# Side-chain changes in an antibody Fv designed against TSIB_1358

The target was the UPF0212 protein TSIB_1358 from Thermococcus sibiricus.

Target sequence: MGDYIVVLEAPIIVREVESADDAINVAVSKVAKALNKEKLDFVRVEIGYSQCPVCGSPFESAFVIGNVGLVGIYLTLKVFNAQSLEHAERIAKAVVGKALKKVPLKVFEIKEFHDGKEEGIELNNHKNEF

Starting Fv, numbered sequentially along each chain: VH: QVQLVQSGAEVKKPGASVKVSCKASGYTSKHYYMNWMRQAPGQGLEWMGWISVENRVTTYADKFQGRVTFTLDTSISTAYMELSRLRSDDTAVYYCARIHLGLPGYFDDDIIWGQGTLVTVSS VL: DVVMTQSPLSLPVTLGQPASISCRSSQSLYRYNNRYNLHWYLQKPGQSPQLLIYLASDRASGVPDRFSGSGSGTDFTLKISRVEAEDVGVYYCMQNKNGLFTFGQGTKLEIK

In silico complex, binder last:
């Protein structure tokens, strides 16, 4: 049993945007609305970073071509009382995936932690609640 | 927990080179950049650049471009900073620091600094 | 390049009193959702810098709640509600927008 912080990476496509900043704002709003609808307001939404393949410099993950944007979003949540790292990953993907339907989710980062006083997904081994 | 342990203090003559090592203990994500900073006596922190642990691409601050090289030896979890053509104003404490890509300070071990390496350049 | 300006550069404080340090950037450090690419470090005498505040307002793990960060756009503030002897050192703001890191000049906090 353990508590885990899971960071998921989500590719978000947005349309009718003219700049990377515009795309970021629209994508963050779209994701926040979807999470709110599923009562997942505790999931932290952050713009992701990409690395330039030539110079290695990180930049905010937003690309705009022809008024269509592709935005990388990091989604951070805590999963409490999971049986394993793999269990925490499956739960995080399932919960977020319900809100972000048709969006492929990839684990960007996952780590066990031991100070679990924050909001997150509580797993109960005696019940199927979550 | 990740720790960064740097090589010991060095005394160099002008015109020489110095290579400072920074060994990481503990395994964590590959989504880190190893940063190098320096601090001249009585001065503030100065960023020298970074190397991506994931793909080894480097970025050097303009001031150091052409004199500094960052490398990694992942077999021993060690990063290196080499500074050439040393001058007396390169006397400083040199720090390595692992900084997580886009999520600084979110995990306890995402931002870890080495203890510093004093490099003294004098004739 | 982004220029970071701290004030004051020297901050003598009486124990138990509040302290405030300002940091201004030459460009907006906005990231998203009222978060900013602005971070605060403390370097205690003889030690490496340690992270206090990230994304302008989030406390790093283990940092006492007497430390708080605020601000938006180009203007940011670090506050200490009650200065303790262990808070002595040099405080730096740092920005990392676009992957290039710039530190402020530092603010030396000392007990008077």
């Amino acid at each position: 049993m353990g508590d885990y912080i899971v960071v998921l990476e989500a590719p978000i496509i947005v349309r009718e945007v003219e700049s990377a900043d515009d795309a970021i704002n629209v994508a963050v709003s779209k994701v926040a609305k979807a999470l709110n609808k599923e009562k997942l307001d505790f999931v932290r939404v952050e713009i992701g970073y990409s690395q330039c393949p030539v110079c290695g410099s990180p930049f905010e993950s937003a690309f705009v071509i022809g008024n269509v944007g592709l935005v990388g979003i990091y989604l951070t949540l805590k999963v409490f009382n999971a049986q394993s790292l793999e269990h925490a990953e499956r739960i995080a993907k399932a919960v977020v995936g319900k809100a972000l339907k048709k969006v492929p989710l990839k684990v960007f980062e996952i780590k066990e932690f031991h100070d679990g006083k924050e909001e997150g997904i509580e797993l109960n081994n005696h019940k199927n609640e979550f | 927990q990740v720790q960064l342990v740097q090589s010991g203090a060095e005394v160099k003559k002008p015109g020489a080179s110095v290579k400072v090592s920074c060994k990481a203990s503990g395994y964590t994500s590959k989504h880190y950049y190893m940063n190098w900073m320096r601090q001249a006596p009585g001065q503030g922190l100065e960023w020298m650049g970074w190397i991506s642990v994931e793909n080894r691409v480097t970025t050097y601050a303009d001031k150091f471009q052409g004199r500094v090289t960052f490398t990694l030896d992942t077999s021993i979890s060690t990063a290196y900073m080499e500074l050439s053509r040393l001058r007396s104003d390169d006397t400083a404490v040199y720090y390595c620091a692992r900084i997580h890509l886009g999520l600084p300070g979110y995990f306890d071990d995402d931002i870890i600094w080495g203890q510093g390496t004093l490099v003294t350049v004098s004739s | 390049d982004v220029v970071m300006t701290q004030s004051p550069l020297s901050l003598p404080v009486t124990l138990g009193q509040p302290a405030s340090i300002s940091c201004r950037s030459s460009q907006s450090l906005y990231r998203y959702n009222n978060r900013y690419n602005l971070h605060w470090y403390l370097q205690k005498p003889g030690q490496s810098p340690q992270l206090l505040i990230y994304l302008a307002s989030d406390r790093a793990s283990g940092v006492p709640d007497r430390f708080s960060g605020s601000g938006s756009g180009t203007d940011f503030t670090l506050k200490i509600s009650r200065v303790e002897a262990e808070d002595v050192g040099v405080y730096y703001c740092m920005q990392n927008k676009n992957g290039l890191f710039t530190f402020g000049q530092g603010t030396k906090l000392e007990i008077k």

Every structure and effect reported here came from computational prediction, and none was measured.

## 1. Light-chain R31V

In the starting design, which served as the first reference, light-chain Arg31 in CDR-L1 hydrogen-bonded to the backbone of target Ile47 and lay against target Ile47 and Tyr49. For predicted binding, R31V was detrimental, and it was not kept. The mutant could not be placed reliably on the target, so its contacts offered no explanation.

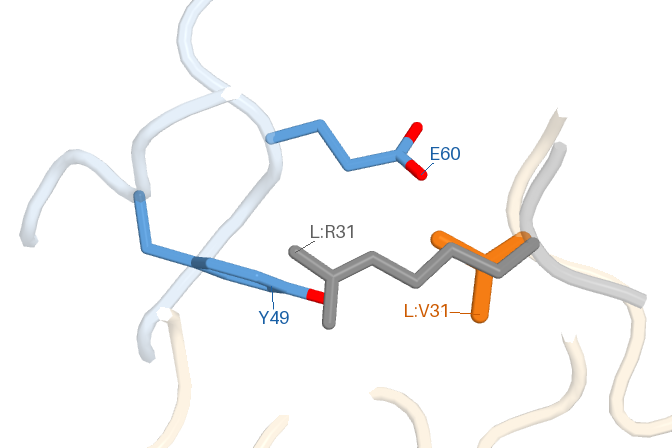
Light-chain R31V near target Tyr49 and Glu60, with the old binder laid onto the new pose, the old side chain gray, the new one orange and target residues blue. Here and below, any dashes link polar atoms that lie close in one sampled model; only those that persist from model to model count as bonds in the text.

## 2. Light-chain R31A

R31A cut the same light-chain arginine, the partner of target Ile47 and Tyr49, down to a methyl group. In the prediction this mutant roughly matched the reference, which stayed in place. Alanine only grazed target Ile24, and in a shifted pose heavy-chain Asn55 gained a hydrogen bond to the backbone of target Gly56. The arginine thus seemed dispensable, suggesting that valine's cost came from its branched shape.

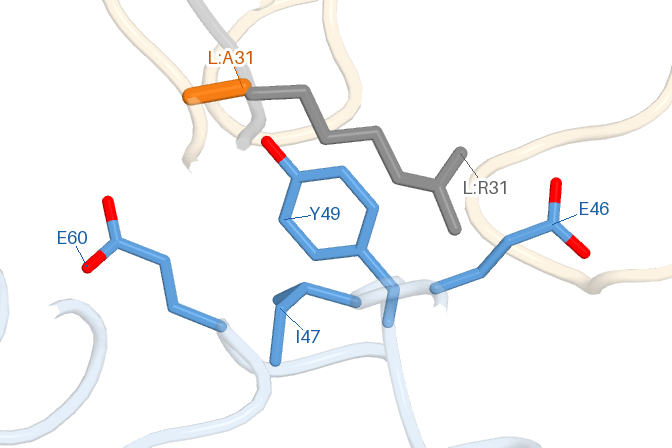
Light-chain R31A with target Glu46, Ile47, Tyr49 and Glu60.

## 3. Heavy-chain W50T

Heavy-chain Trp50 in CDR-H2 rested on target Gly56, Ser57 and Pro58. The W50T change left predicted affinity essentially unaltered and was not adopted. Threonine made no lasting contact, but the binder moved, bringing heavy-chain Leu103 onto target Tyr49 and heavy-chain Pro104 onto target Gly48. This new packing may have offset the loss of the ring.

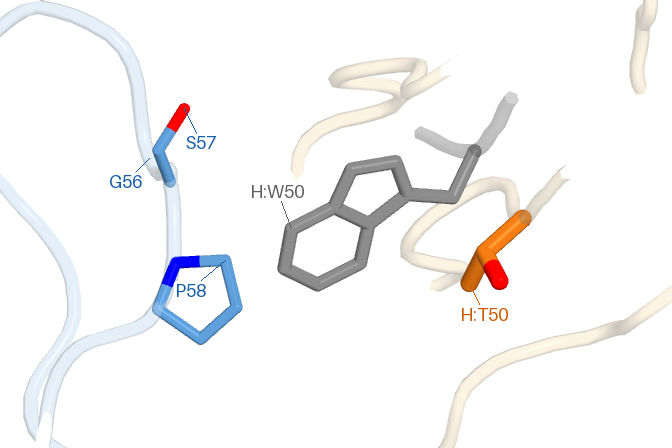
Heavy-chain W50T with target Gly56, Ser57 and Pro58.

## 4. Heavy-chain D109M

Heavy-chain Asp109 in CDR-H3 formed a salt bridge with target Lys111. With D109M the modelled complex stayed about as strong as before, and the reference stood. In an altered pose, methionine lay against target Ile5 and Lys111. Lysine offers a hydrocarbon stem as well as a charge, so nonpolar contact plausibly stood in for the ion pair.

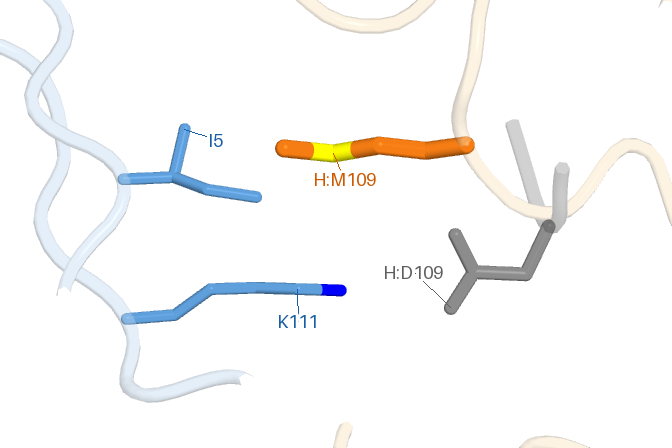
Heavy-chain D109M with target Ile5 and Lys111, the old binder laid onto the new pose.

## 5. Heavy-chain H31L

Heavy-chain His31 in CDR-H1 leaned on target Phe108 and hydrogen-bonded to its backbone. The calculation for H31L suggested unchanged binding, and histidine was retained. The pose shifted, with leucine settling among target Val7, Tyr74 and Phe108. Wider coverage of this hydrophobic patch probably made up for the hydrogen bond.

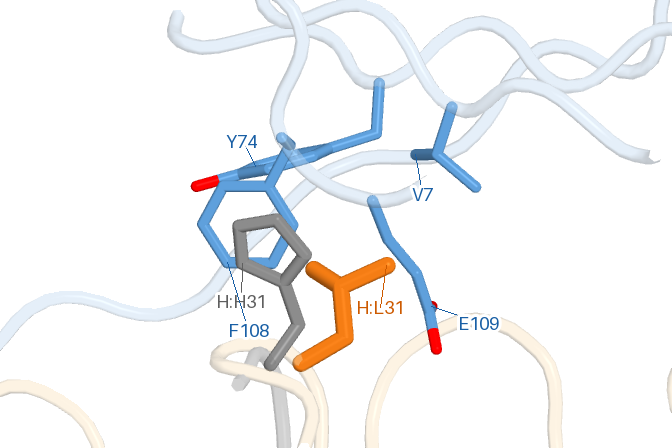
Heavy-chain H31L with target Val7, Tyr74, Phe108 and Glu109, the old binder superposed on the new pose.

## 6. Heavy-chain H31I

H31I put an isomer of leucine in place of the same heavy-chain histidine beside target Phe108. As far as predicted binding went, the change was harmful, and it was discarded. No dependable pose emerged. Isoleucine branches at the β-carbon, next to the backbone, and may have crowded the loop where histidine and leucine did not.

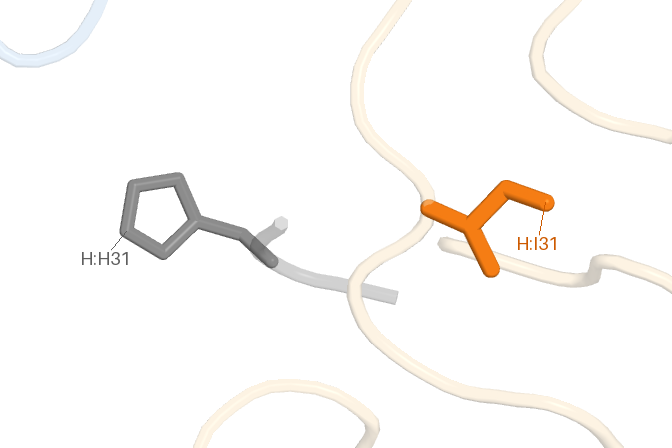
Heavy-chain H31I, the old binder laid onto the new pose, with no target residue near enough to draw.

## 7. Heavy-chain T59M

Heavy-chain Thr59 in CDR-H2 hydrogen-bonded to the backbone of target Cys55. The T59M mutant was computed to stand level with the reference and did not replace it. Methionine touched target Ser57 instead. Elsewhere heavy-chain Thr28 gained a hydrogen bond to target Lys111, while heavy-chain Leu101 left target Tyr49 and Gln51, so gains and losses apparently balanced.

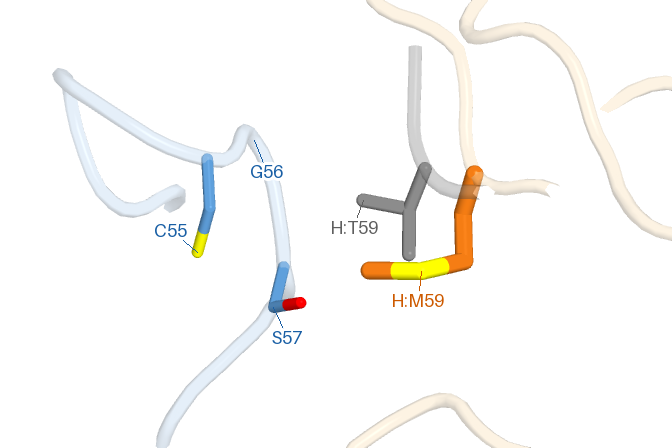
Heavy-chain T59M with target Cys55, Gly56 and Ser57.

## 8. Heavy-chain G102Y

Heavy-chain Gly102 in CDR-H3 made only glancing contact with target Tyr49. The G102Y change increased predicted affinity, and this mutant became the reference. Tyrosine lay against target Gly48 and Phe108, and the backbone of light-chain Asn96 gained a hydrogen bond to target Tyr49. The ring presumably covered surface that glycine could not reach, outweighing contacts lost in CDR-H2.

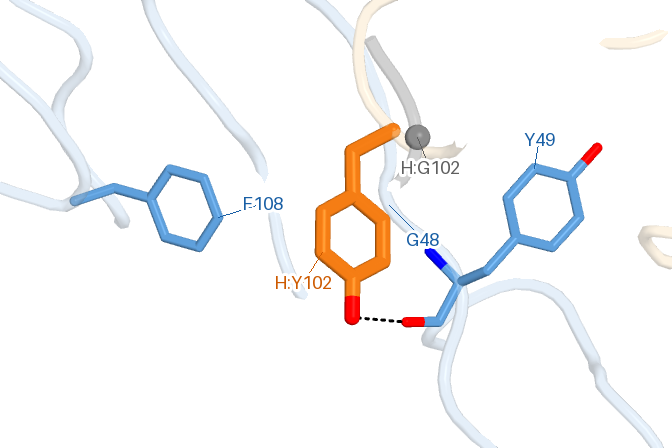
Heavy-chain G102Y with target Gly48, Tyr49 and Phe108.

## 9. Heavy-chain Y33R

In the new reference, heavy-chain Tyr33 in CDR-H1 just brushed target Gln51. After Y33R the predicted complex held much as before, and the change was not taken up. Arginine hydrogen-bonded to the backbone of target Tyr49, and the CDR-H2 backbone to target Gln51. However, heavy-chain Ser29 lost its bond to target Glu109. New hydrogen bonds often yield little because they replace bonds to water, which may have applied here.

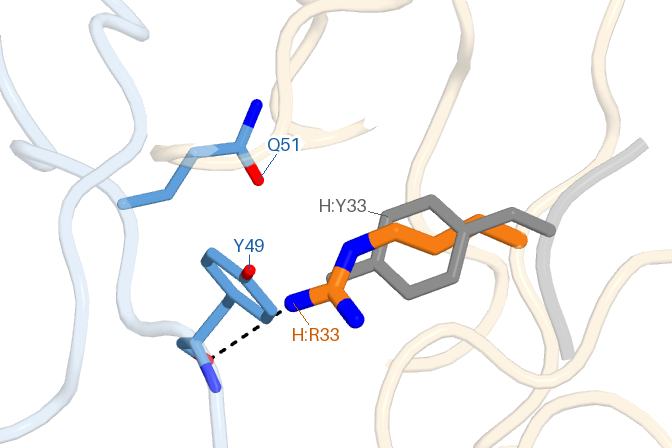
Heavy-chain Y33R with target Tyr49 and Gln51.

## 10. Light-chain G99M

Light-chain Gly99 in CDR-L3 scarcely reached target Tyr49 and Pro58. Modelling G99M suggested better binding, and the change joined heavy-chain G102Y in the reference. Methionine packed against both target residues, whose rings probably suited its flexible, nonpolar chain.

The pose also moved. Heavy-chain Pro104 met target Tyr74, and the backbones of heavy-chain Gly105 and Tyr106 hydrogen-bonded to target Glu46 and Arg44, respectively. Heavy-chain Tyr102 left target Gly48 and Phe108. Some of the gain may therefore have come from reseating CDR-H3.

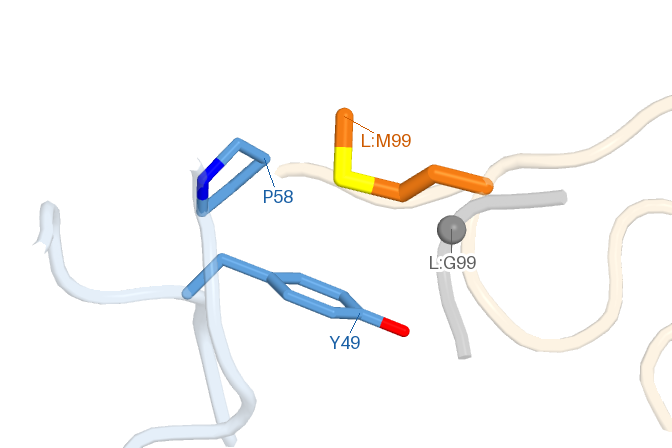
Light-chain G99M with target Tyr49 and Pro58.

## 11. Light-chain R31F

By this stage light-chain Arg31 had no persistent contact with the target. For predicted binding, R31F was neutral, and arginine remained. Phenylalanine rested on target Ile47 and Glu60, but the CDR-H3 backbone bonds to target Glu46 and Arg44 disappeared, perhaps cancelling the benefit.

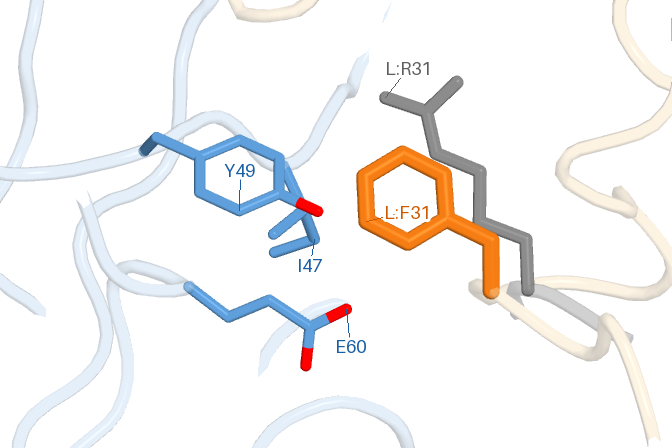
Light-chain R31F with target Ile47, Tyr49 and Glu60.

## 12. Heavy-chain S29R

Heavy-chain Ser29 in CDR-H1 hydrogen-bonded to target Glu109. The S29R mutant underperformed the reference in the prediction and was set aside. Arginine formed a salt bridge with target Glu109 and lay along target Lys111, yet the binder shifted and CDR-H3 lost contacts with target Tyr74 and Glu46. Making room for the long side chain apparently cost more than the charge pair returned.

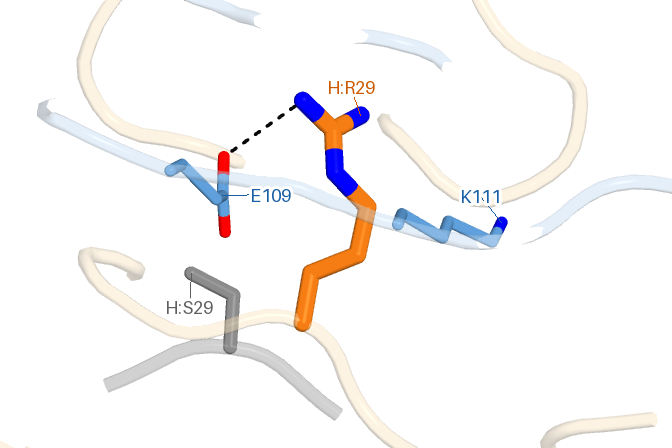
Heavy-chain S29R with target Glu109 and Lys111.

## 13. Heavy-chain H31V

Heavy-chain His31 still lay against target Phe108. The H31V change lowered predicted affinity and was rejected. Valine touched the target's terminal Phe130 in a displaced pose, and heavy-chain Tyr27 and Ser29 lost their hydrogen bonds to target Glu109. Together with the isoleucine and leucine mutants, this suggested that the position accepted a nonpolar side chain but disfavored β-branching.

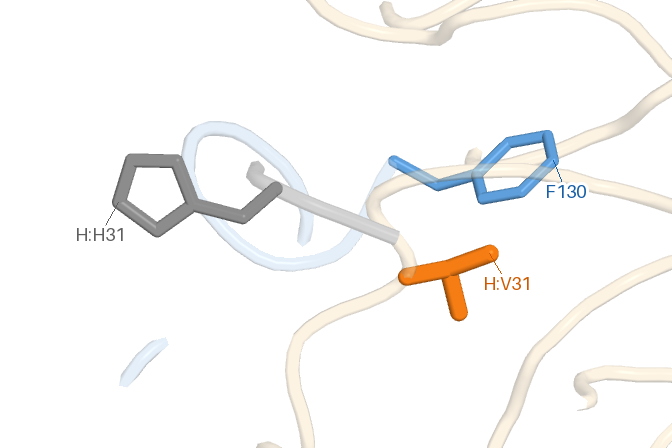
Heavy-chain H31V with target Phe130, the old binder overlaid on the new pose.

## 14. Heavy-chain Y33M

Heavy-chain Tyr33 now made only marginal contact with target Pro58. Owing to Y33M the modelled complex weakened, so tyrosine stayed. Methionine hardly reached target Gln51. As the pose changed, heavy-chain Tyr102 moved onto target Val7, Tyr74 and Phe108, while heavy-chain Pro104 left target Tyr74. These contacts did not clearly explain the decline, or why arginine had been tolerated earlier.

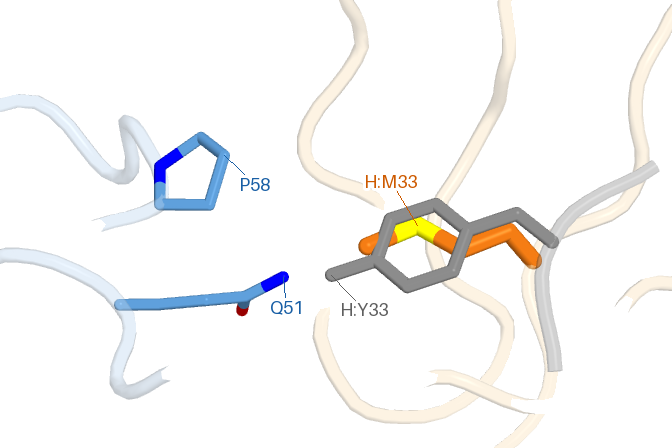
Heavy-chain Y33M with target Gln51 and Pro58.

## 15. Heavy-chain E54L

Heavy-chain Glu54 in CDR-H2 had no regular partner on the target. The calculation for E54L suggested far poorer binding, and the change was dropped. The mutant had no trustworthy pose, and contacts could not account for so large a loss. One possibility was that the loop needed a polar, water-facing residue here.

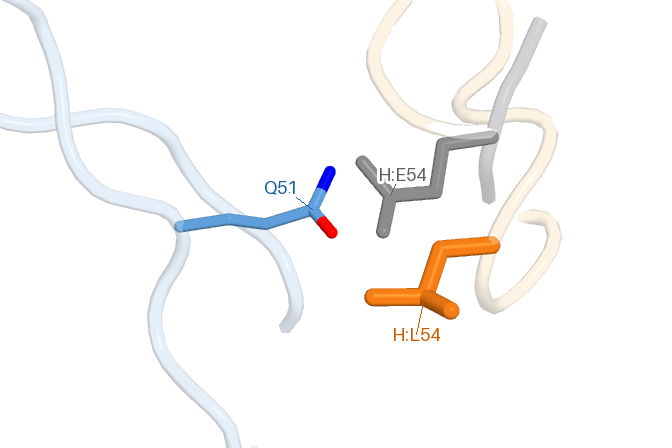
Heavy-chain E54L with target Gln51.

## 16. Heavy-chain Y27Q

Heavy-chain Tyr27 in CDR-H1 hydrogen-bonded to target Glu109 and leaned on target Lys111. In terms of predicted binding, Y27Q was slightly beneficial, and it was carried into the reference. Glutamine made no consistent contact with the target, which left the small gain unexplained.

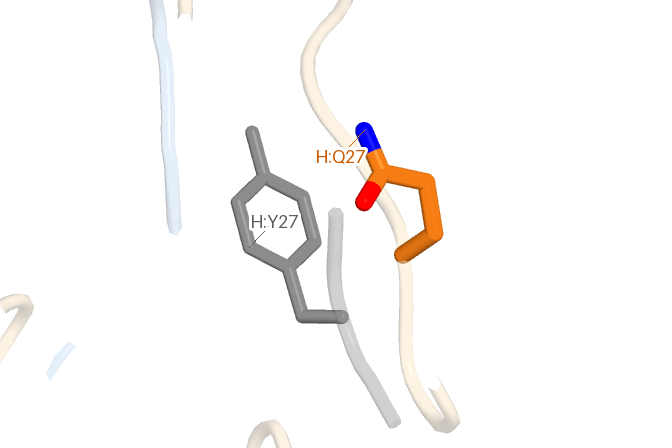
Heavy-chain Y27Q, the old binder laid onto the new pose, with no target residue close enough to show.

## 17. Light-chain M99L

Light-chain Met99 lay across target Tyr49 and Pro58. The M99L mutant was predicted to fall short of the reference, and methionine was kept. Leucine touched the same residues, but the binder moved. Heavy-chain Asn55 lost its bond to target Gln51, and CDR-H3 lost contacts with target Tyr74 and Glu46. The shorter, branched side chain may have reached its partners only by pulling other loops out of register.

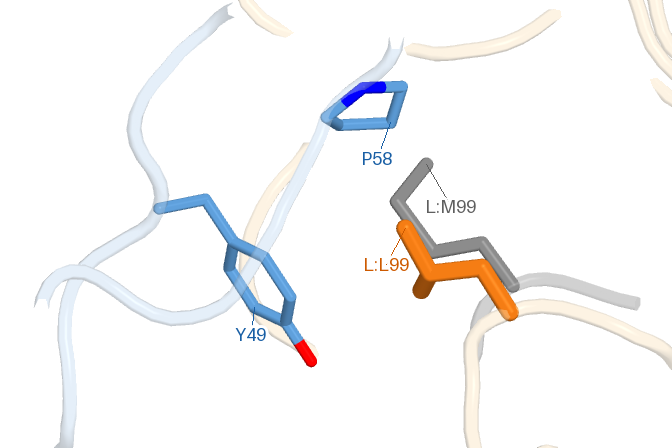
Light-chain M99L with target Tyr49 and Pro58.

## 18. Light-chain M99F

M99F placed an aromatic ring where light-chain Met99 met target Tyr49 and Pro58. The change did not appreciably alter computed affinity, and the reference stood. Phenylalanine packed against target Pro58 and Phe59, and in the shifted pose heavy-chain Leu101 covered target Tyr49 and Pro58. The heavy-chain losses seen with leucine recurred, but here the additional packing may have compensated.

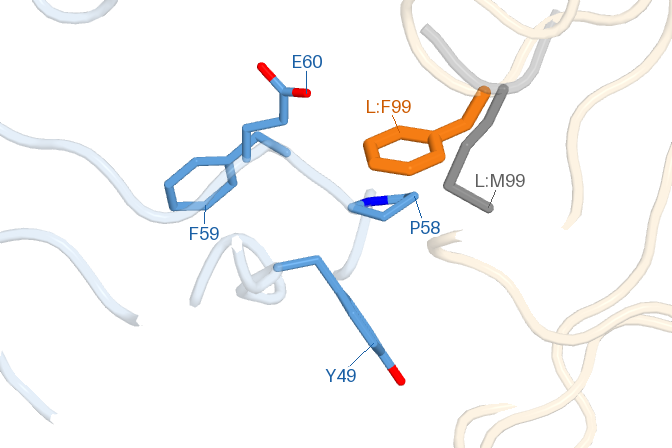
Light-chain M99F with target Tyr49, Pro58, Phe59 and Glu60.

## 19. Heavy-chain Y102M

In the current reference, heavy-chain Tyr102 only skimmed target Tyr49. With Y102M the modelled complex remained about as stable, and the change was not adopted. Methionine touched target Tyr49 just as lightly. The ring therefore seemed unnecessary in this pose, although a return to glycine was not tested.

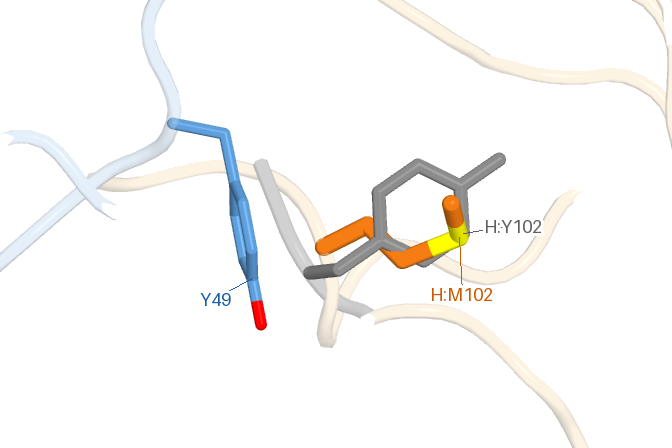
Heavy-chain Y102M with target Tyr49.

## The final design

The best design combined heavy-chain Y27Q/G102Y with light-chain G99M. It was predicted to bind far better than the starting Fv, and its interface was modelled with moderate confidence.

Final Fv: VH: QVQLVQSGAEVKKPGASVKVSCKASGQTSKHYYMNWMRQAPGQGLEWMGWISVENRVTTYADKFQGRVTFTLDTSISTAYMELSRLRSDDTAVYYCARIHLYLPGYFDDDIIWGQGTLVTVSS VL: DVVMTQSPLSLPVTLGQPASISCRSSQSLYRYNNRYNLHWYLQKPGQSPQLLIYLASDRASGVPDRFSGSGSGTDFTLKISRVEAEDVGVYYCMQNKNMLFTFGQGTKLEIK

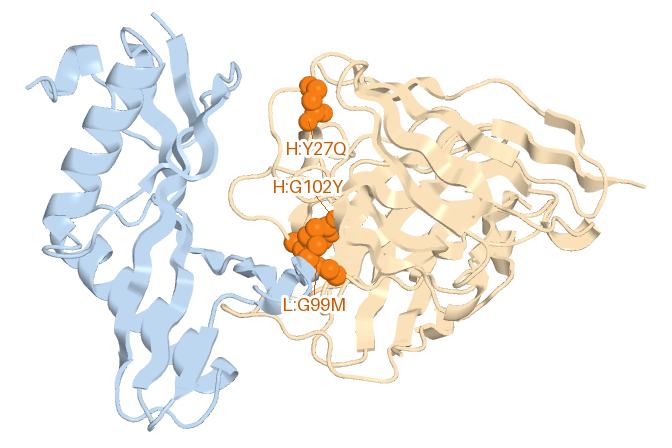
The whole final complex, with the target pale blue, the binder pale orange and the side chains that differ from the start as orange spheres.

## What the target wants from a binder

The predictions favored an interface built around CDR-H3 and the target's strands. Heavy-chain Pro104 lay against target Glu46, Gly48 and Tyr74, and heavy-chain Phe107 against target Ile5, Arg44 and Lys78. Between these nonpolar rings, the backbone of heavy-chain Gly105 and Tyr106 hydrogen-bonded to target Glu46, Lys111 and Arg44. The acidic heavy-chain Asp110 paired with target Lys111, and the aromatic light-chain Tyr32 covered target Ile24, Glu46 and Ile47. In CDR-H2, heavy-chain Asn55 hydrogen-bonded to target Gln51 and Gly56, while heavy-chain Trp50 and Val57 met target Pro58 and Gly56, respectively.

The clearest predicted gains came from giving large side chains to binder glycines near target Tyr49. Light-chain position 99 favored methionine or phenylalanine against target Pro58, and heavy-chain position 102 accepted tyrosine or methionine. In CDR-H1, the models preferred the small, polar serine at heavy-chain position 29, facing target Glu109, and histidine or leucine at heavy-chain position 31, facing target Phe108. Glutamine held a slight edge over tyrosine at heavy-chain position 27.

In the heavy chain, the predictions disfavored β-branched residues at position 31, arginine at 29, methionine at 33 and especially leucine in place of Glu54. In the light chain, they disfavored valine at 31 and leucine in place of Met99. A new local contact, even a salt bridge, often brought no predicted gain when contacts elsewhere gave way, so the predictions favored changes that suited the interface as a whole.